# Designing a minibinder against a Methanobacterium monooxygenase

The target is antibiotic biosynthesis monooxygenase from Methanobacterium.

Target sequence: MTFVLVIHRVEDYTKWKPVYDEDGATRKAKGSKGASVLRNTKDPNHLVVITEWENLEKAKDFTESDDLKNTMLKAGVVGKPAVFYLEEIEKTPY

Starting binder sequence: SARRNEEAKNRFLVVFADLHDKVANGQMNDELHAETVRELLRIAGQMSVPAARQLYLMVRSIVRQMPPELQGWHERLLRAFDRALERAEAAQ

The two are predicted to dock like this:
């Protein structure tokens, strides 16, 4: 029910993806329920990543961690990512 | 359909992310902003009206989490989006 939306640019998506995938087990262990990776079709190194979490506390613990900062550097994330926290309040049938 | 709404939402968020990148880097101007807003509202128009209202609320929540100095351009988007939604809702 808690989502984290991350907007960032990477040096090279093909180098970022393996590092992101490798970190998946860590995200799952820390409470992630899955993710969507969106890619700008006009700028393939500009990404929006939306991760779902068990709760806000676990989302913040992972997202604001030094471990994630180090993983992002390893993955070639450029500059400071934009990070936003969202709660699903309602799902409409349409 | 739920799939159509989800696909449009994803396209919207990618274009919004590009807009935000330009705002954050000081690269936004009136003409580019107006062009981008038109594209964003065109994408939102492919969604059902209730789904588009939910997307508006999500974007508003995102904008409110930004540093205040970055919010101005995005508030212009939100006003345009809200006006478009009000017209669509009134036509229901």
């Amino acid at each position: 029910m808690t989502f984290v939306l991350v907007i960032h640019r990477v040096e090279d998506y093909t180098k970022w993806k393996p590092v992101y995938d490798e970190d998946g087990a860590t995200r799952k262990a820390k409470g992630s329920k899955g993710a969507s990776v969106l890619r700008n079709t006009k700028d393939p190194n500009h990404l929006v990543v939306i991760t779902e979490w068990e709760n806000l506390e676990k989302a913040k613990d992972f997202t604001e961690s030094d471990d994630l900062k180090n993983t992002m550097l390893k993955a070639g994330v450029v500059g400071k990512p934009a990070v936003f926290y969202l709660e699903e309040i309602e799902k409409t049938p349409y | 359909s739920a799939r159509r709404n989800e696909e449009a939402k994803n396209r919207f968020l990618v274009v919004f992310a590009d807009l935000h990148d330009k705002v954050a880097n000081g690269q936004m101007n009136d003409e580019l902003h107006a062009e981008t807003v038109r594209e964003l509202l065109r994408i939102a128009g492919q969604m059902s009206v209730p789904a588009a209202r939910q997307l508006y609320l999500m974007v508003r929540s995102i904008v409110r989490q930004m540093p205040p100095e970055l919010q101005g351009w995005h508030e212009r988007l939100l006003r345009a989006f809200d006006r478009a939604l009000e017209r669509a809702e009134a036509a229901q």

All structures and binding changes here come from a model's predictions, not from measurements.

## Helices 1 and 3 against the target's strands

The first mutant gives the binder methionine in place of Val14 and tyrosine in place of Ala51. It is predicted to bind worse than the starting design, which remains the baseline. Val14, on helix 1, rests against the target's Leu38, Arg39 and Asn40, while Ala51, on helix 3, grazes target Tyr94. Either larger side chain might crowd the interface, but the mutant cannot be placed reliably on the target, so its contacts are unknown.

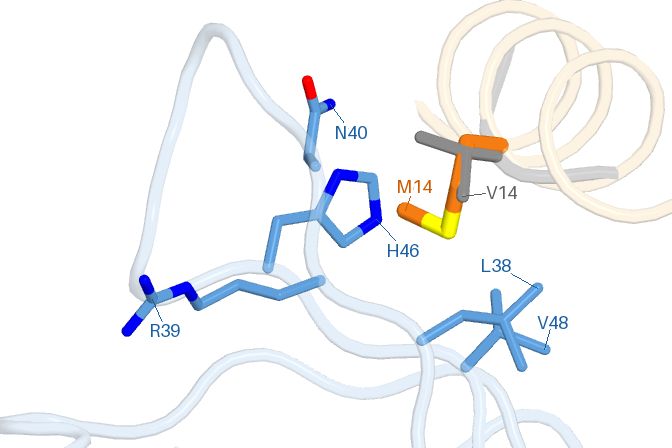
Methionine (orange) in place of Val14 (gray), with target residues including Leu38, Arg39 and Asn40 in blue. These views use one predicted model apiece and draw its polar contacts as dashes; a bond that most other predictions lack is treated as absent in the text.

With aspartate in place of Pro50 and lysine in place of Ile62, both on helix 3, the modelled interaction gets much weaker. Pro50 has no consistent partner, but Ile62 sits against the target's Phe84 and Leu86. Burying a charge against such hydrophobic groups is usually costly, which may be why no dependable complex emerges, although the aspartate could contribute.

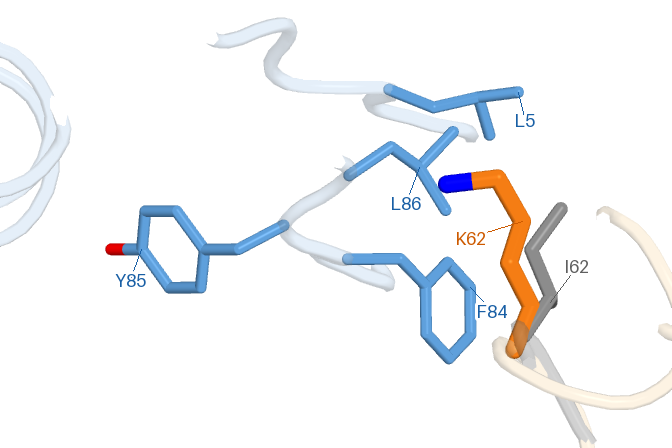
Lysine in place of Ile62, overlaid on the baseline pose beside target Phe84 and Leu86.

A mutant with valine in place of Leu13, valine in place of Ser48 and leucine in place of Ile62 greatly underperforms in silico. In the baseline, Leu13 on helix 1 meets target Leu5, and the loop residue Ser48 only brushes target Tyr94. Positions 13 and 62 stay hydrophobic, yet the binder's placement becomes uncertain, suggesting that length and branching may matter too.

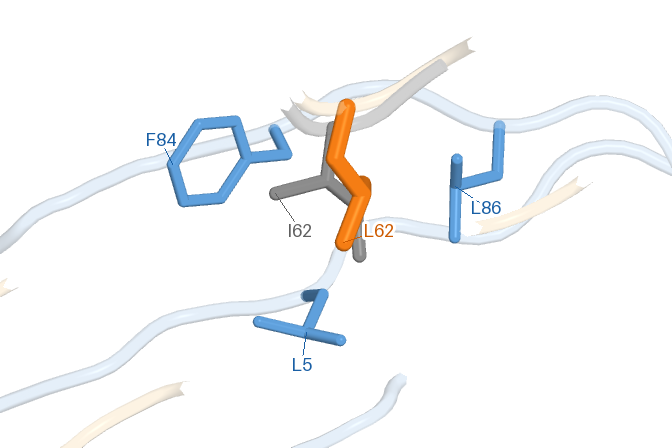
Leucine in place of Ile62, near target Leu5, Phe84 and Leu86.

## Helix 1 and its polar neighbours

Next come proline in place of Ala2 and glutamate in place of Asp18. This mutant is expected to be a much stronger binder and becomes the baseline, carrying both edits forward. Position 2 has no regular target contact, and position 18 only skims the target's Asn40 and His46, before and after. Elsewhere, binder Gln65 gains packing against target Tyr85, and binder Val14 loses it against target Arg39. These shifts do not explain so large a gain. Helix stability might, since proline suits a helix's start and glutamate favors helices more than aspartate does.

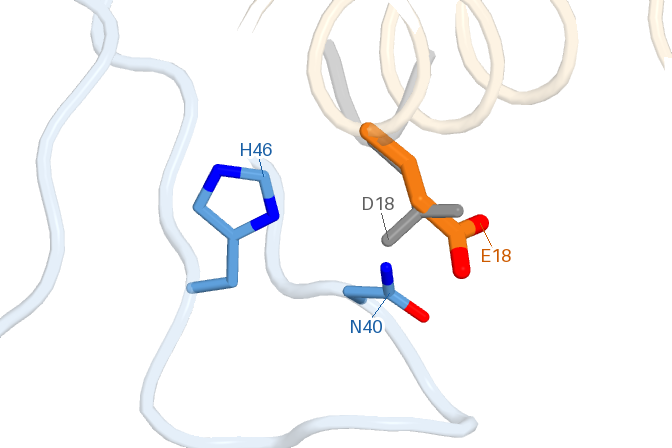
Glutamate in place of Asp18, with the target's Asn40 and His46.

Combining isoleucine in place of Ala17, methionine in place of Ala51 and valine in place of Met58 makes the modelled interaction far weaker. Ala17 sets its small methyl group against target Ile7. On helix 3, Met58 covers target Leu86 and Ala51 lightly touches target Thr92. No trustworthy pose results; perhaps isoleucine is too bulky at 17, or valine too short at 58.

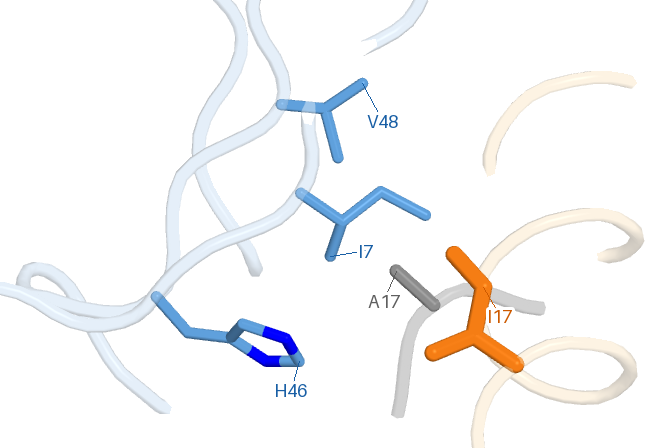
Isoleucine in place of Ala17, among target Ile7, His46 and Val48.

With isoleucine in place of Val14, arginine in place of Asp21 and phenylalanine in place of Ser48, the design is predicted to bind far worse. Asp21, on helix 1, forms a salt bridge with target Arg9, so arginine would replace an attraction with a likely repulsion. Extra bulk at 14, beside target Leu38 and Asn40, could also hurt. The mutant's position is too uncertain to check either idea.

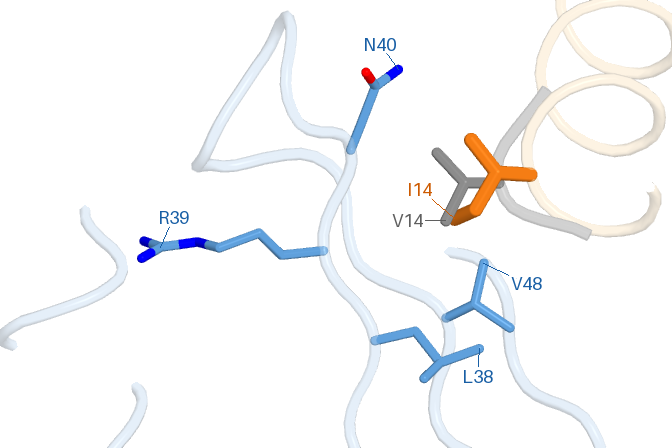
Isoleucine in place of Val14, beside the target's Leu38, Arg39, Asn40 and Val48.

Glutamate in place of Asp21, paired with leucine in place of Ile43, underperforms by a wide margin in silico. Glu21 keeps the salt bridge to target Arg9 and adds packing against it, while position 43, on helix 2, has no lasting target contact in either form. The contacts do not account for the loss, and a preserved salt bridge evidently does not guarantee an equally good prediction.

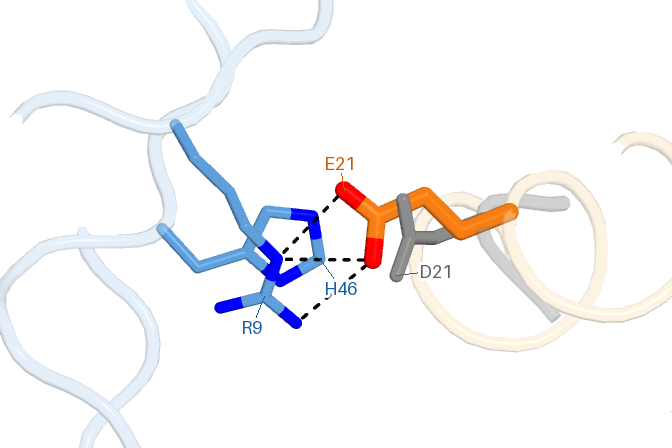
Glutamate in place of Asp21, with target Arg9 and His46.

## The helix 3 loop and the face of helix 1

Putting leucine in place of Gln65 and tryptophan in place of Met66 yields what is expected to be a much weaker binder. Gln65, at the end of helix 3, lies against the target's Phe84 and Tyr85 and hydrogen-bonds to the latter's backbone. Met66, in the following loop, also meets target Phe84. Leucine's side chain cannot make that bond, and tryptophan is bulkier and stiffer than methionine. Either could explain the lack of a convincing pose.

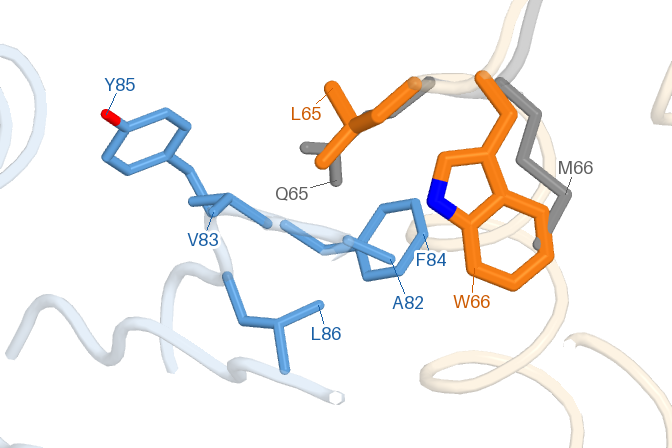
Leucine in place of Gln65 and tryptophan in place of Met66, overlaid on the baseline pose along target Ala82 to Leu86.

The next mutant has glutamate in place of Asn10 and isoleucine in place of Met66, and is predicted to bind much worse. Asn10, on helix 1, leans on target Leu38. The new complex is poorly defined, but a charge beside that hydrophobic side chain is a plausible liability, on top of any cost from branching at 66.

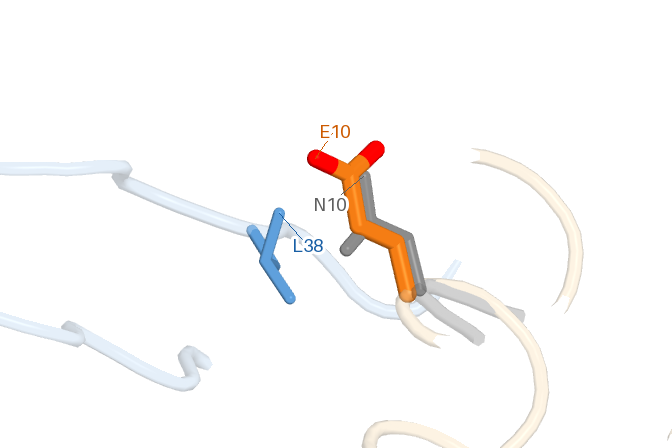
Glutamate in place of Asn10, next to target Leu38.

When helix 1 takes valine in place of Ala17, leucine in place of Glu18 and glutamate in place of Asp21, the modelled interaction weakens sharply. No reliable contacts can be read from this mutant. Valine may crowd target Ile7, leucine removes a polar group near target Asn40 and His46, and glutamate lengthens the acid facing target Arg9. Their effects cannot be separated.

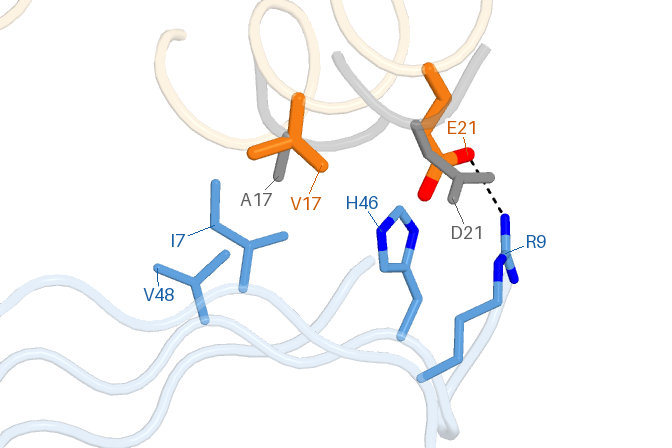
Valine in place of Ala17 and glutamate in place of Asp21, with target Ile7, Arg9, His46 and Val48.

Alanine in place of Ser61, together with isoleucine in place of Met66, underperforms in silico. Ile66 still meets target Phe84. On helix 3, Ser61 grazes target Tyr85 and Leu86, whereas Ala61 grazes only the leucine. Binder Asp21 gains a hydrogen bond to target His46, so the contacts give no clear cause. Possibly flexible methionine follows the aromatic ring better than isoleucine can.

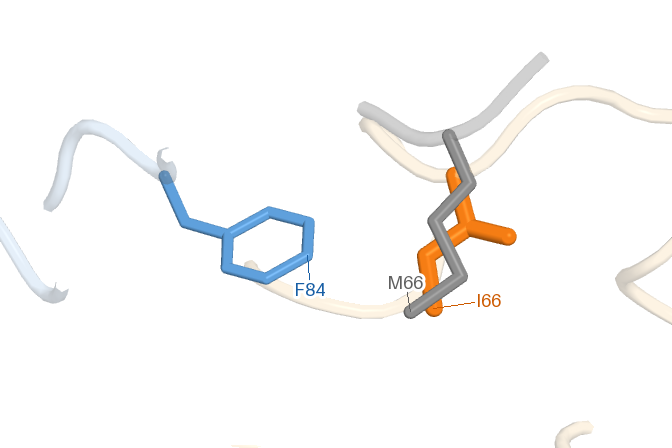
Isoleucine in place of Met66, beside target Phe84.

## The rim near target Glu90 and Thr92

A mutant carrying serine in place of Glu18, arginine in place of Gln54 and phenylalanine in place of Met66 is expected to be a far weaker binder. Gln54, on helix 3, lies against the target's Glu90 and Thr92. Arginine might seem a natural partner for that acid, but there is no dependable pose to support the pairing. Serine's lower helix preference or a rigid ring at 66 could also be responsible.

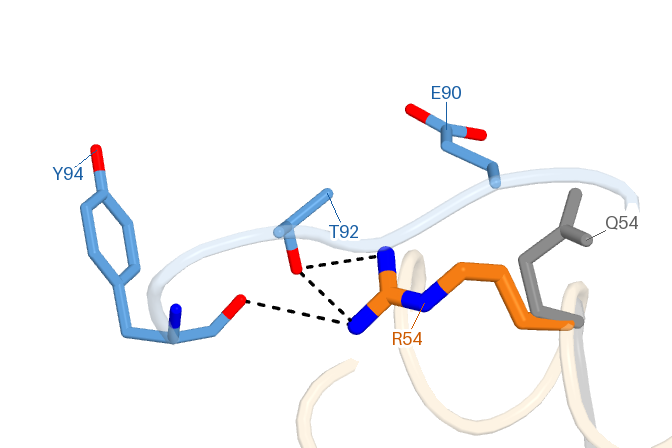
Arginine in place of Gln54, near target Glu90, Thr92 and Tyr94.

With tryptophan in place of Asn5, tyrosine in place of Gln54 and valine in place of Ile62, predicted binding is much worse. Trp5, on helix 1, turns a glancing contact with target Tyr94 into packing. Tyr54 keeps target Glu90 but loses Thr92, and Val62 still reaches target Phe84 and Leu86. Binder Leu13, however, no longer rests on target Leu5. A gain at the rim may not repay looser packing at the centre.

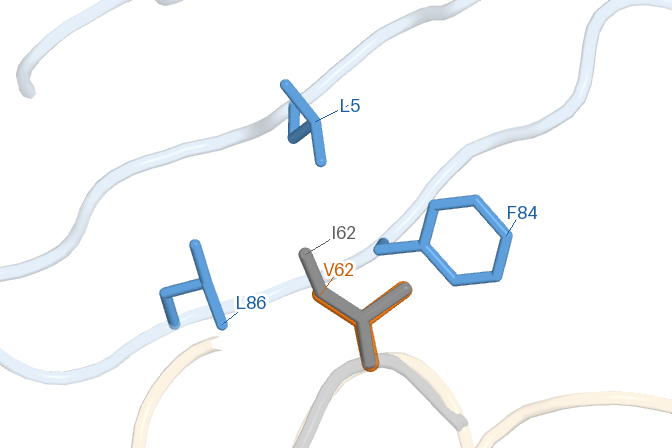
Valine in place of Ile62, with the target's Leu5, Phe84 and Leu86.

## The surface around target Ile7 and Arg9

Leucine in place of Ala17 and arginine in place of Ser48 leave the modelled interaction far weaker. Ser48 has no steady partner in this baseline, so suspicion falls mainly on position 17, facing target Ile7. Although the mutant's placement is unresolved, the result fits a space that admits alanine and little more.

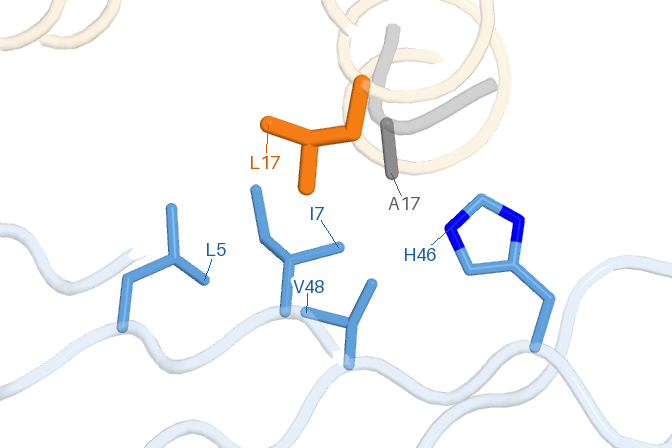
Leucine in place of Ala17, among target Leu5, Ile7, His46 and Val48.

Another mutant brings tyrosine in place of His20, glutamate in place of Gln27 and glutamate in place of Arg42. It is predicted to bind far better, and all three edits enter the baseline. His20, on helix 1, only brushes the target's Ile7, Ala82 and Phe84, whereas Tyr20 settles against them. Its binder neighbour Asp21 gains packing and a hydrogen bond with target His46. The larger ring plausibly fills this hydrophobic patch more completely. Positions 27, in a loop, and 42, on helix 2, make no persistent target contact before or after, but their more negative charge may share the credit.

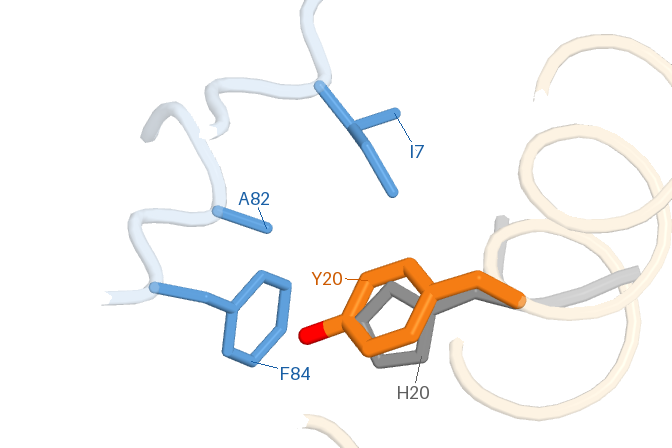
Tyrosine in place of His20, with target Ile7, Ala82 and Phe84.

Glutamine in place of Val14, valine in place of Ala17 and lysine in place of Gln54 produce a mutant that heavily underperforms in silico. Glutamine would set a polar group against target Leu38, and valine again adds bulk opposite target Ile7. Gln54 now only skims target Glu90 and Thr92, so the helix 1 edits seem likelier causes, though no firm pose confirms this.

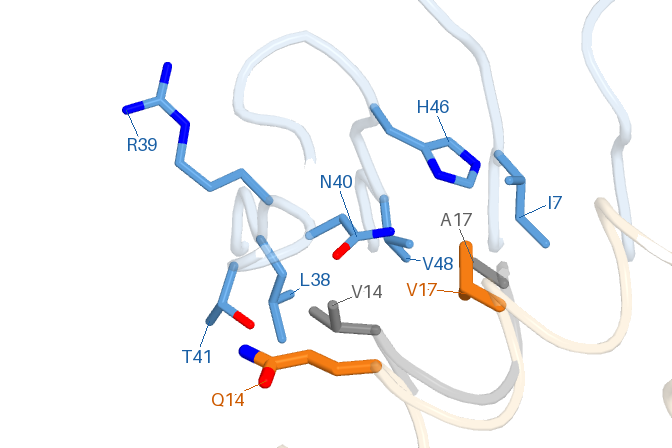
Valine in place of Ala17 and glutamine in place of Val14, near target residues including Ile7, Leu38 and Asn40.

With glutamate in place of Asp21, alanine in place of Gly45 and isoleucine in place of Met66, the design is expected to be a weaker binder. Glu21 packs and forms a salt bridge with target Arg9. It stays against target His46 but lacks aspartate's hydrogen bond there. Ile66 retains target Phe84, and position 45, on helix 2, still has no regular partner. The longer acid or the branched loop residue may fit less well.

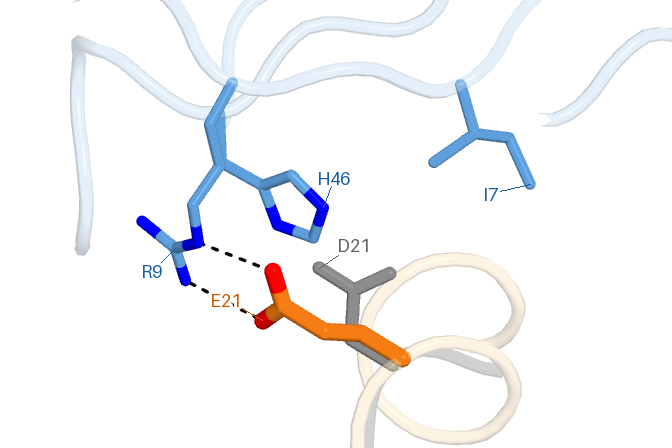
Glutamate in place of Asp21, beside target Ile7, Arg9 and His46.

## The interface as a whole

The best design has proline in place of Ala2, glutamate in place of Asp18, tyrosine in place of His20, and glutamate in place of both Gln27 and Arg42. It is predicted to bind far better than the starting design, and its interface is modelled with confidence.

Final binder sequence: SPRRNEEAKNRFLVVFAELYDKVANGEMNDELHAETVRELLEIAGQMSVPAARQLYLMVRSIVRQMPPELQGWHERLLRAFDRALERAEAAQ

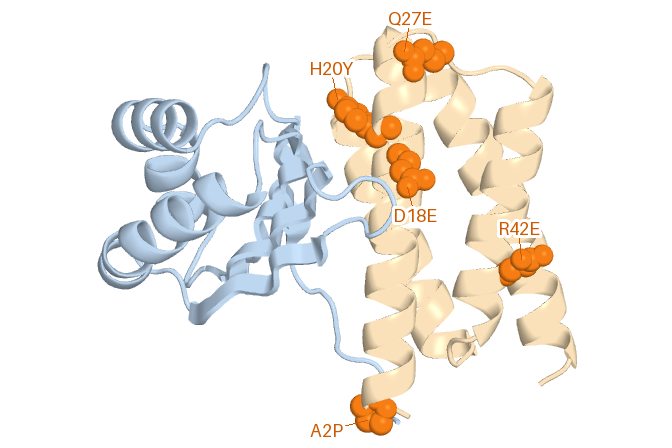
The final complex, with the target pale blue, the binder pale orange and side chains that differ from the start as orange spheres.

The predictions favor a binder that closely covers the hydrophobic side chains of the target's strands. On helix 1, that means neutral Asn10 and aliphatic Leu13 and Val14 around target Leu38, with Leu13 also reaching target Leu5. Small Ala17 faces target Ile7, and aromatic Tyr20 spans target Ile7, Ala82 and Phe84. Two acids serve the polar edge, with Glu18 hydrogen-bonding to target Asn40 and Asp21 to target His46.

On helix 3 and its loop, the favored design lays hydrophobic Met58, Ile62 and Met66 over the patch formed by target Phe84 and Leu86, while the amide of Gln65 bonds to the backbone of target Tyr85.

The predictions argue against enlarging binder position 17, putting charge at 10 or 62, lengthening or reversing the acid at 21, and exchanging Met66 for a branched or aromatic residue. Even conservative swaps at 13, 14 and 62 appear only in mutants with weaker predicted binding. Every mutant combines edits, so each of these preferences remains an inference.